The target was SufC, the FeS assembly ATPase from Ignicoccus, with this sequence: MRELQGLEVVDLWVSVGNKTILKGVNLKLPRGEFHALVGPNGAGKSTLAMTLAGYPGYKVVKGDILLDGESIKDLPPEERAKKGLAVLLQHPPELEGIRVAELLERLKGLYGCKDSVEDLLRRVGLPSDMAFRYVNVGFSGGERKRFDLARVIAMRPKIVVMDEPDSGVDVESIKRIADGIKWLLSQNAGVLVITHYRNILKYVKPHLVHVMIDGRIVKSGGPEILEVIEEKGFAGVVA

The starting binder was a nanobody (VHH): QVQLQESGGGLVQPGGSLRLSCAASGTIISISFMGWYRQAPGKERELVASIDSEGSTRYAESVEGRFTISRDNVKNTLYLQMNSLKPEDTAMYYCRDFNTNSWGQGTQVTVSS

Predicted structure:
Amino acid sequence: MRELQGLEVVDLWVSVGNKTILKGVNLKLPRGEFHALVGPNGAGKSTLAMTLAGYPGYKVVKGDILLDGESIKDLPPEERAKKGLAVLLQHPPELEGIRVAELLERLKGLYGCKDSVEDLLRRVGLPSDMAFRYVNVGFSGGERKRFDLARVIAMRPKIVVMDEPDSGVDVESIKRIADGIKWLLSQNAGVLVITHYRNILKYVKPHLVHVMIDGRIVKSGGPEILEVIEEKGFAGVVA
Amino acid sequence: QVQLQESGGGLVQPGGSLRLSCAASGTIISISFMGWYRQAPGKERELVASIDSEGSTRYAESVEGRFTISRDNVKNTLYLQMNSLKPEDTAMYYCRDFNTNSWGQGTQVTVSS
Repeated sequence: MRELQGLEVVDLWVSVGNKTILKGVNLKLPRGEFHALVGPNGAGKSTLAMTLAGYPGYKVVKGDILLDGESIKDLPPEERAKKGLAVLLQHPPELEGIRVAELLERLKGLYGCKDSVEDLLRRVGLPSDMAFRYVNVGFSGGERKRFDLARVIAMRPKIVVMDEPDSGVDVESIKRIADGIKWLLSQNAGVLVITHYRNILKYVKPHLVHVMIDGRIVKSGGPEILEVIEEKGFAGVVA
Repeated sequence: QVQLQESGGGLVQPGGSLRLSCAASGTIISISFMGWYRQAPGKERELVASIDSEGSTRYAESVEGRFTISRDNVKNTLYLQMNSLKPEDTAMYYCRDFNTNSWGQGTQVTVSS
């Protein structure tokens, strides 16, 4: 049997409170591939993202999460990041009095990133003078999401999971986030985008699309699945 | 569907130069984020050079200063100028389009020593 180089979700069952939300999820994301996870609201997509991130309150009842064949399901978020898993959620970091350049230089040092602060900002379409601004002070929603991606790029991840990166932001920000995905792929990172709106998929084509309904992945296949969903809805995929 | 076709490989002596081309065709019109990879026998495929949507370039340490990536958006062609070639540059060279995640068939570069 061959060990996957990438992320593997194995028969994953997850409860939030007393309610089971994920009901046997299986997903393989090789490094260097870009996958999309789509599905209706309430399907469990954000629960998967939070569980992968290691957030409290998302109890793994059964199954496993493997990174390069090693279980990470019991690791806290910071240890998952050290092993190469980065998850972009819509959590604002608690930051006080730190400049963009200071934070990025610290991450570069910790993870051995050789890109300049200017290069990191440019990869997500942020101006170089942002390096001198305080983190999150005066950032638009799109600037926040792009900066969060620059932070992840500085961590040199093996796998990146992005929860709704195209939600609530303008088209230019979506294009710049897509460019960051292309950069990550060029570095042989695996990327999973969880998206309701699917707008970002117009700018970077996934290798595979996974459809989640009622806590299960019910279909996986090429990007042609997106056309079926557009024409016939999610019900058309199951039929 | 994007089709990528590499050309310009061949046999060259150490210190020599080659220019690789990658022609894009099919239903996709724009070449905006592209890269060159290479794979030597018994080794994994590695990124050699990339050019992003803004035209910014990046190179592997082993080729920096010797190789230059460029593109012509009118001809939909990606180039790799390879100077001061060394025996360790011997490999199959592939272009990749990151917009569609498409690969070419490859072109062989052999540097005899």

Residues are numbered sequentially along each chain, not by an antibody scheme. The site was mostly helical and rich in charged side chains. The binder's CDR2 faced the target's Arg122, Arg123, Arg176 and Asp179. Phe33 of CDR1 and Phe98 of CDR3 lay against the target helix carrying Lys182, Trp183, Leu185 and Ser186, and CDR3 continued to the target's loop residues Lys205 and His207.

All structures and effects on binding described here were computed, and none was tested by experiment.

## Candidate 1: S53A+N101L

Consider S53A+N101L, which was predicted to bind worse than the starting design. Ser53 in CDR2 had hydrogen-bonded to the target's Asp179, while Asn101 in CDR3 had bonded to the backbone of the target's Lys205 and rested against His207. Neither replacement side chain can form such bonds, and the variant could not be placed reliably on the target. Lost polar contacts were a plausible cause, though the two mutations could not be judged separately. Neither was kept.

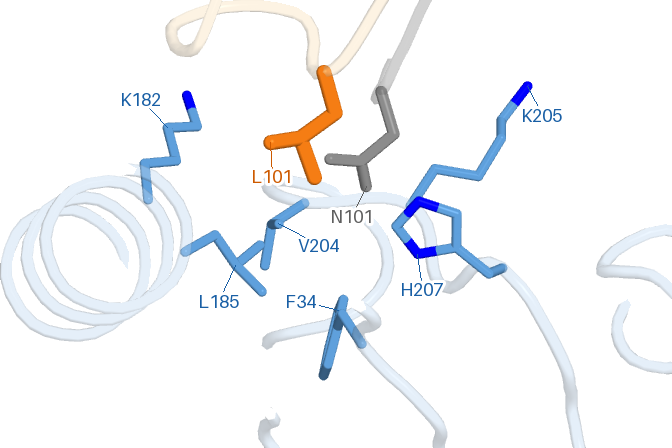
N101L, with the old side chain in gray, the new one in orange and target residues, including Lys205 and His207, in blue. These views use one predicted model apiece and draw its polar contacts as dashes; a bond that most other predictions lack is treated as absent in the text.

## Candidate 2: D52N

Predicted binding after D52N was reduced, so the starting design stayed. Asp52 in CDR2 had formed a salt bridge with the target's Arg122, and with asparagine no dependable binding pose emerged. Asparagine keeps nearly the same shape but is neutral, which suggested that the negative charge was useful beside this arginine.

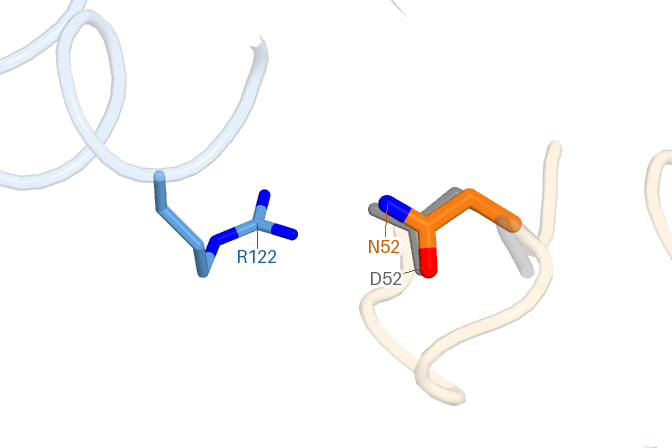
D52N, laid onto the earlier design's pose, beside the target's Arg122.

## Candidate 3: S56M

With S56M present, the binder's modeled hold on the target tightened greatly. Ser56 in CDR2 had hydrogen-bonded to the target's Arg122, and methionine packed against that residue instead. Arginine has an aliphatic stem and a flat guanidinium face, and covering these was probably worth more than a hydrogen bond that water could also supply. This became the best design so far.

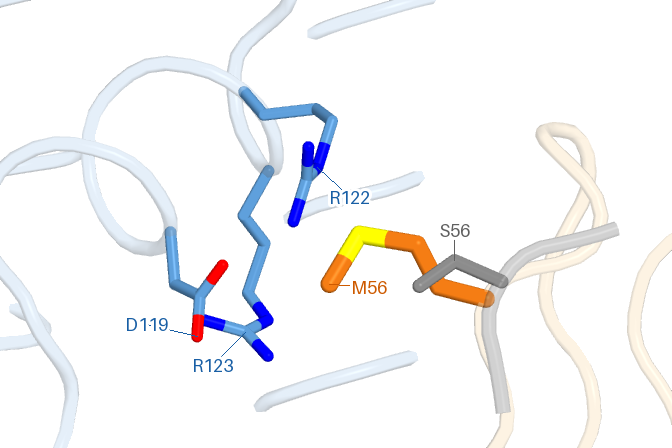
S56M with the target's Asp119, Arg122 and Arg123.

## Candidate 4: N99D

Following N99D, the complex was predicted to be about as stable as with S56M alone. Asn99 in CDR3 had made a hydrogen bond to the target's Lys182 and a backbone-to-backbone bond with Lys205. Aspartate preserved the backbone bond and turned the Lys182 contact into a salt bridge. The added attraction may have been offset by the cost of stripping water from a charged group. Asn99 was retained.

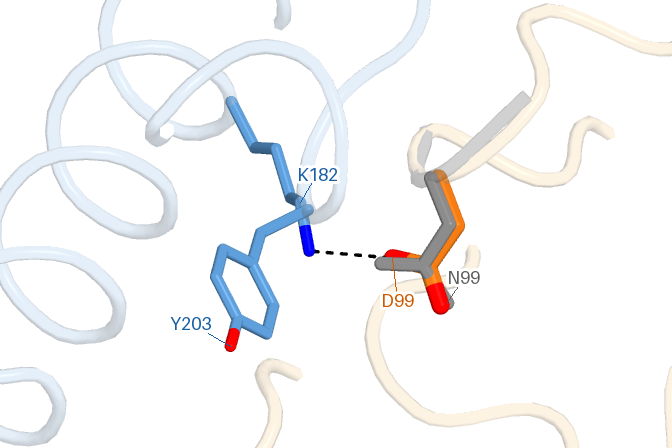
N99D near the target's Lys182 and Tyr203.

## Candidate 5: N99F

Next came N99F, which made predicted binding far worse than that of the best design so far. Phenylalanine cannot reproduce the asparagine's side-chain hydrogen bond to the target's Lys182, and its bulk might also have disturbed the backbone pairing with Lys205. Both explanations were inferences, since the modeled complex was too uncertain to read. The mutation was dropped.

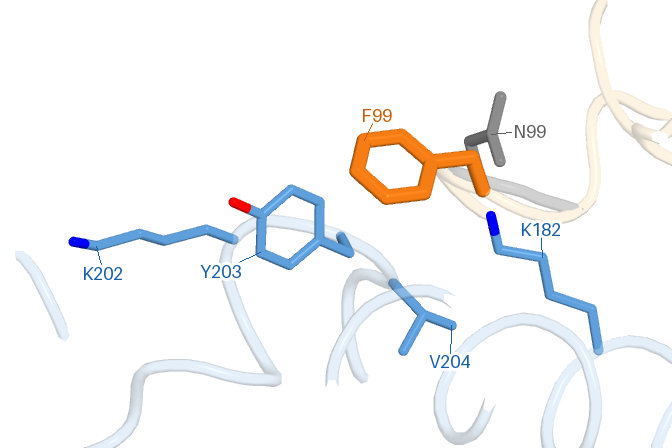
N99F, laid onto the earlier design's pose, with the target's Lys182, Lys202, Tyr203 and Val204.

## Candidate 6: E54D

Binding after E54D was predicted to improve. Glu54 in CDR2 had formed a salt bridge with the target's Arg176, and aspartate formed the same one, so the contacts alone did not explain the gain. With one methylene fewer, the side chain may have given up less freedom in making the bridge. The best design so far now carried S56M+E54D.

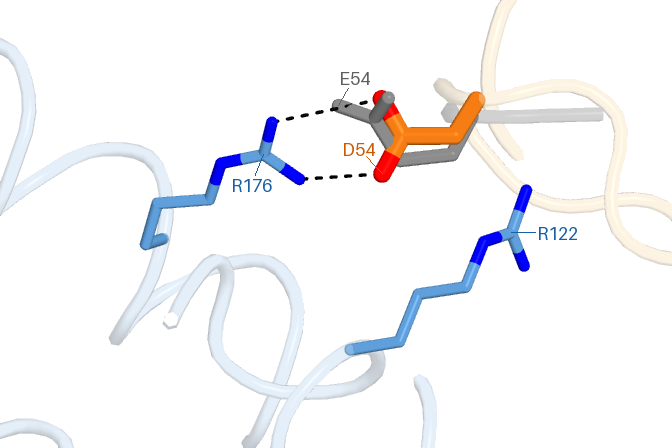
E54D with the target's Arg122 and Arg176.

## Candidate 7: M56Q

Once M56Q was introduced, the binder's computed hold loosened sharply. In the best design so far, Met56 lay against both Asp119 and Arg122 of the target, whereas glutamine kept only the Arg122 contact. The two side chains are similar in length, so reach alone seemed insufficient, and methionine's nonpolar character was the likelier source of its advantage. Met56 stayed.

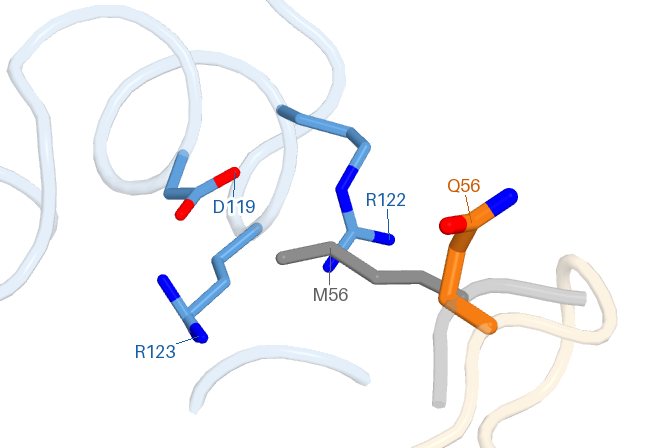
M56Q beside the target's Asp119, Arg122 and Arg123.

## Candidate 8: R96D

Following R96D, the modeled complex was much less stable, and the mutation was discarded. Arg96 in CDR3 had only grazed the target's Gly32, Leu185 and His207, yet the aspartate variant had no convincing placement. Such light contacts did not account for so large a loss. The arginine may have helped to shape CDR3, or the reversed charge may have been poorly tolerated.

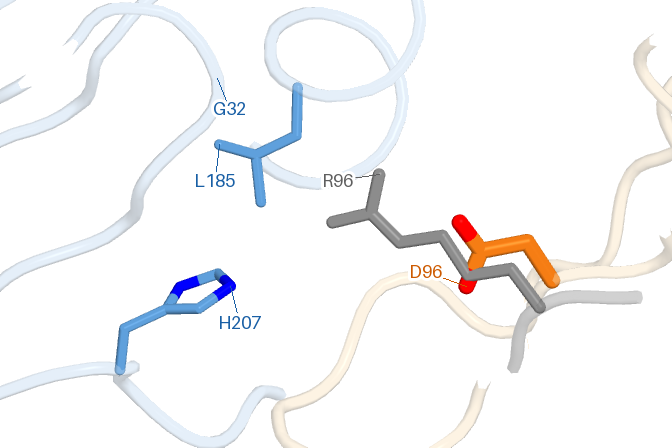
R96D with the target's Gly32, Leu185 and His207.

## Candidate 9: F33L+F98L

Consider F33L+F98L, which greatly weakened predicted binding. The binder's Phe33 had covered the target's Lys182 and Trp183, and its Phe98 had covered Lys182, Leu185 and Ser186. With both rings gone, the binder's position became uncertain. Leucine is still hydrophobic but lacks a broad, flat face, so size or shape probably mattered at one or both positions. Both phenylalanines were kept.

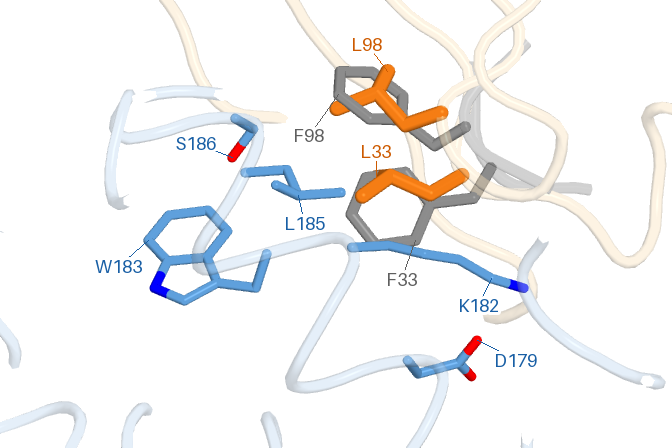
F33L+F98L, laid onto the earlier design's pose, with the target's Lys182, Trp183, Leu185 and Ser186.

## Candidate 10: D54W+N99Y

Computed binding after D54W+N99Y was severely reduced. Tryptophan removed the charge that had paired the binder's Asp54 with the target's Arg176. Tyrosine put a large ring where the binder's Asn99 had bonded to the target's Lys182 and Lys205. No trustworthy arrangement of the complex resulted. The loss echoed N99F, but either mutation could have been responsible, and neither went forward.

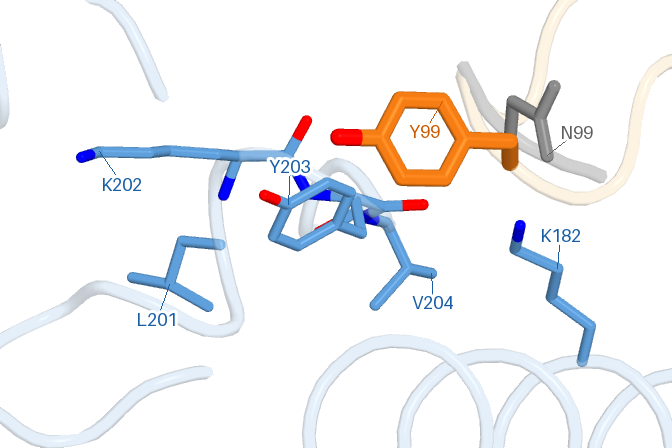
N99Y, laid onto the earlier design's pose, near the target's Lys182 and Leu201 through Val204.

## Candidate 11: F98I

With F98I in place, the binder's hold was expected to be far looser. Phe98 had rested on the target's Lys182, Leu185 and Ser186, and the isoleucine variant gave no well-defined pose. Because the binder's Phe33 was untouched, replacing this one ring was enough for a large loss. A compact, beta-branched side chain probably could not cover the same stretch of helix. Phe98 remained.

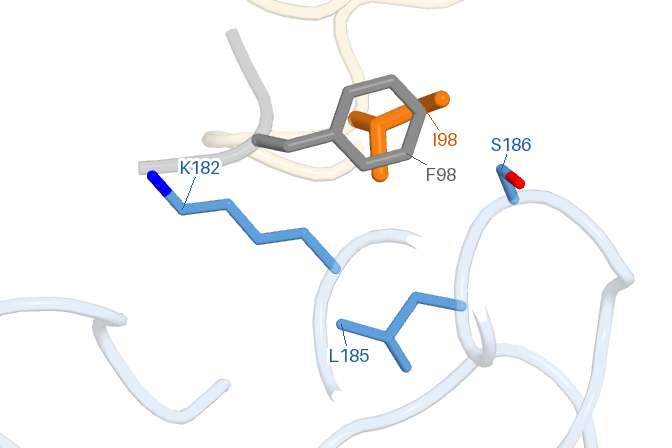
F98I with the target's Lys182, Leu185 and Ser186.

## Candidate 12: F33P

Following F33P, the predicted stability of the complex fell steeply, and the mutation was set aside. The ring that had met the target's Lys182 and Trp183 was gone, and the new interface could not be modeled with confidence. Proline also restricts the backbone and removes an amide hydrogen, so distortion of CDR1 could have contributed alongside lost packing.

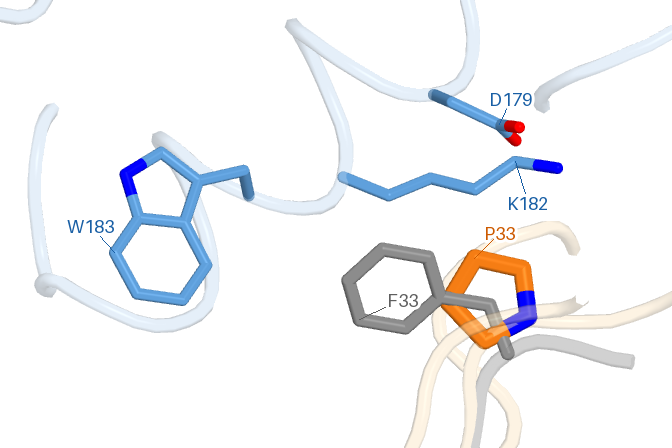
F33P, laid onto the earlier design's pose, with the target's Asp179, Lys182 and Trp183.

## Candidate 13: F98Y

Take F98Y, which worsened predicted binding. Tyrosine still lay against the target's Lys182, Leu185 and Ser186, so no lost contact explained the result. The penalty was milder than with isoleucine, consistent with a preference for a ring here, but the added hydroxyl may have been awkward to fit or to bury. Phenylalanine was again retained.

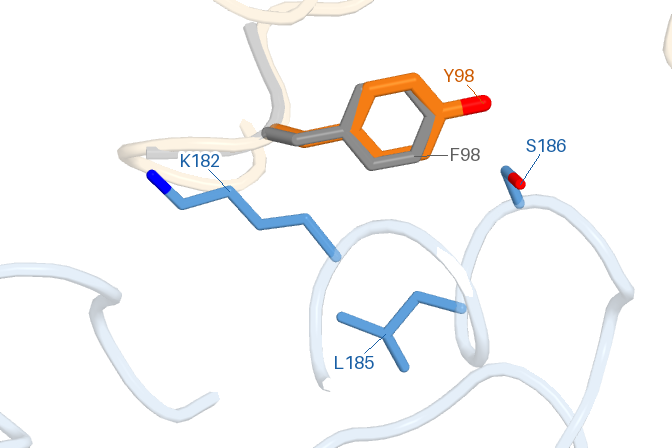
F98Y against the target's Lys182, Leu185 and Ser186.

## Candidate 14: R96Y

Modeled binding after R96Y was much reduced. Of the arginine's glancing contacts with the target's Gly32, Leu185 and His207, tyrosine kept only the last. Again the change in contacts seemed too small for the effect. Since a neutral ring also fared badly, charge reversal could not be the whole story at this position, and arginine's own charge or shape probably mattered. Arg96 stayed.

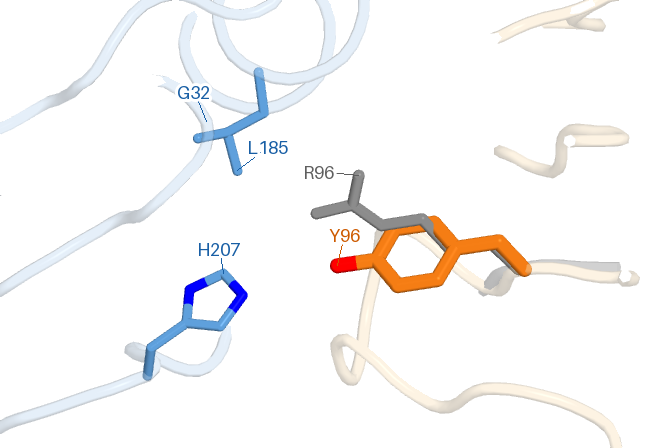
R96Y near the target's Gly32, Leu185 and His207.

## Candidate 15: F98D

When F98D was present, the binder's predicted hold loosened drastically. A short, charged side chain replaced the ring that had spanned the target's Lys182, Leu185 and Ser186, and no credible pose was found. Aspartate could in principle pair with the lysine, but this position apparently needed nonpolar coverage more than an opposite charge. The best design so far was still S56M+E54D.

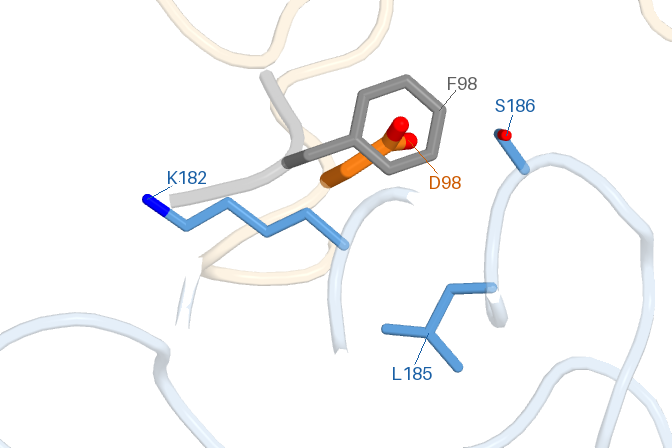
F98D, laid onto the earlier design's pose, with the target's Lys182, Leu185 and Ser186.

## Candidate 16: S32N+R58N

Following S32N+R58N, the complex was predicted to be far more stable. Position 32 in CDR1 made no persistent target contact as either serine or asparagine. Arg58 in CDR2 had formed a salt bridge with the target's Asp115 and leaned on Trp183, but it also sat close to the target's like-charged Arg123. Asparagine kept the Trp183 contact and shed both charge interactions. Elsewhere, the binder's Phe33 gained a contact with the target's Asp179.

Relief of repulsion may have outweighed the lost salt bridge, although S32N could have acted indirectly through the shape of CDR1. Neither mutation was tried alone, and both joined the best design so far.

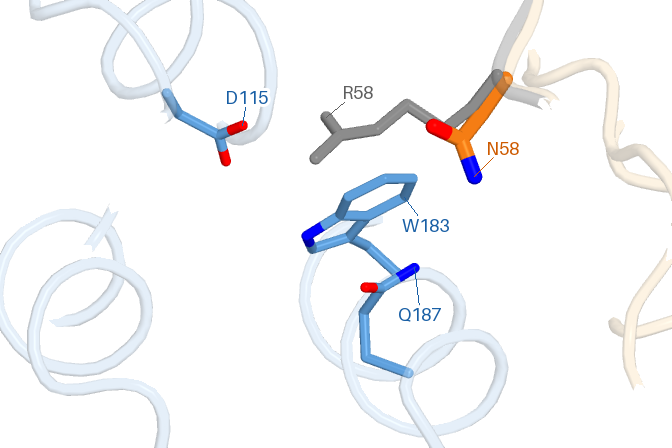
R58N with the target's Asp115, Trp183 and Gln187.

## Candidate 17: M56F

Consider M56F, which left predicted binding about the same. By now the binder's Met56 touched the target's Asp119, Arg122 and Arg123, whereas phenylalanine met only Arg122. An aromatic ring can interact favorably with arginine, which may have made up for the narrower contact. Together with the serine and glutamine results, this pointed to a preference for a sizable nonpolar side chain. Met56 was kept.

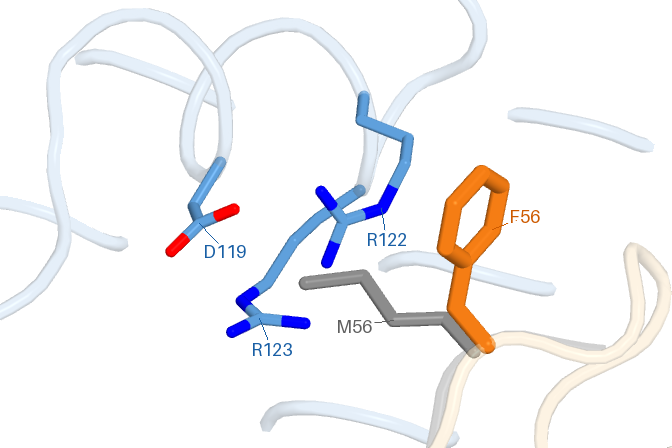
M56F beside the target's Asp119, Arg122 and Arg123.

## The resulting design

The best design overall was candidate 16, which carried S32N+E54D+S56M+R58N. Its interface was modeled with confidence, and it was predicted to bind far better than the starting nanobody.

Its sequence was: QVQLQESGGGLVQPGGSLRLSCAASGTIISINFMGWYRQAPGKERELVASIDSDGMTNYAESVEGRFTISRDNVKNTLYLQMNSLKPEDTAMYYCRDFNTNSWGQGTQVTVSS

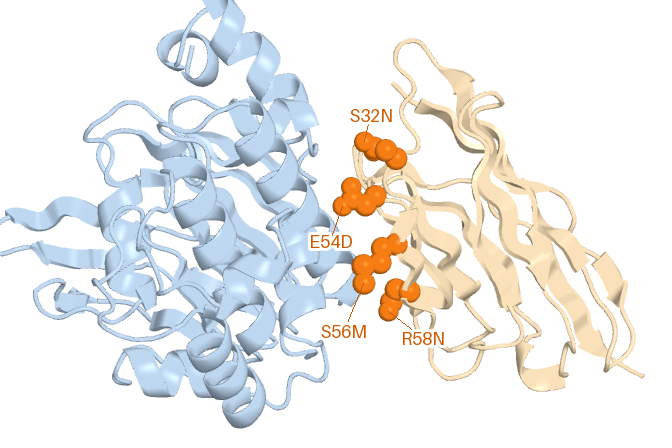
The whole final complex, with the target in pale blue, the binder in pale orange and the side chains that differ from the start as orange spheres.

## What the target wants from a binder

The predictions favored two aromatic rings, the binder's Phe33 and Phe98, over the target helix around Lys182, with framework Leu47 also touching the target's Ser186. The evidence was clearest at binder position 98, where tyrosine was worse and isoleucine or aspartate far worse. Phe33 was replaced only by proline or as part of a pair, so its requirements were less certain.

In CDR2, they favored methionine or phenylalanine at position 56 against the target's Arg122, and aspartate over glutamate at 54 opposite the target's Arg176. Neutral Asn58, together with Asn32, was preferred to a design that held an arginine near the target's Arg123. The binder's Asp52 did better than asparagine in the starting design, although its salt bridge was not among the final contacts.

In CDR3, they favored a small polar residue at 99, either asparagine or aspartate, bonding to the target's Lys182 and the backbone of Lys205. They also favored keeping the binder's Arg96 despite its faint contacts, and keeping its hydrogen-bonding Ser53 and Asn101, which were changed only together. The changes to avoid, by these predictions, were loss of the central rings, a polar side chain at 56, a bulky aromatic at 99, and an acid or a ring at 96.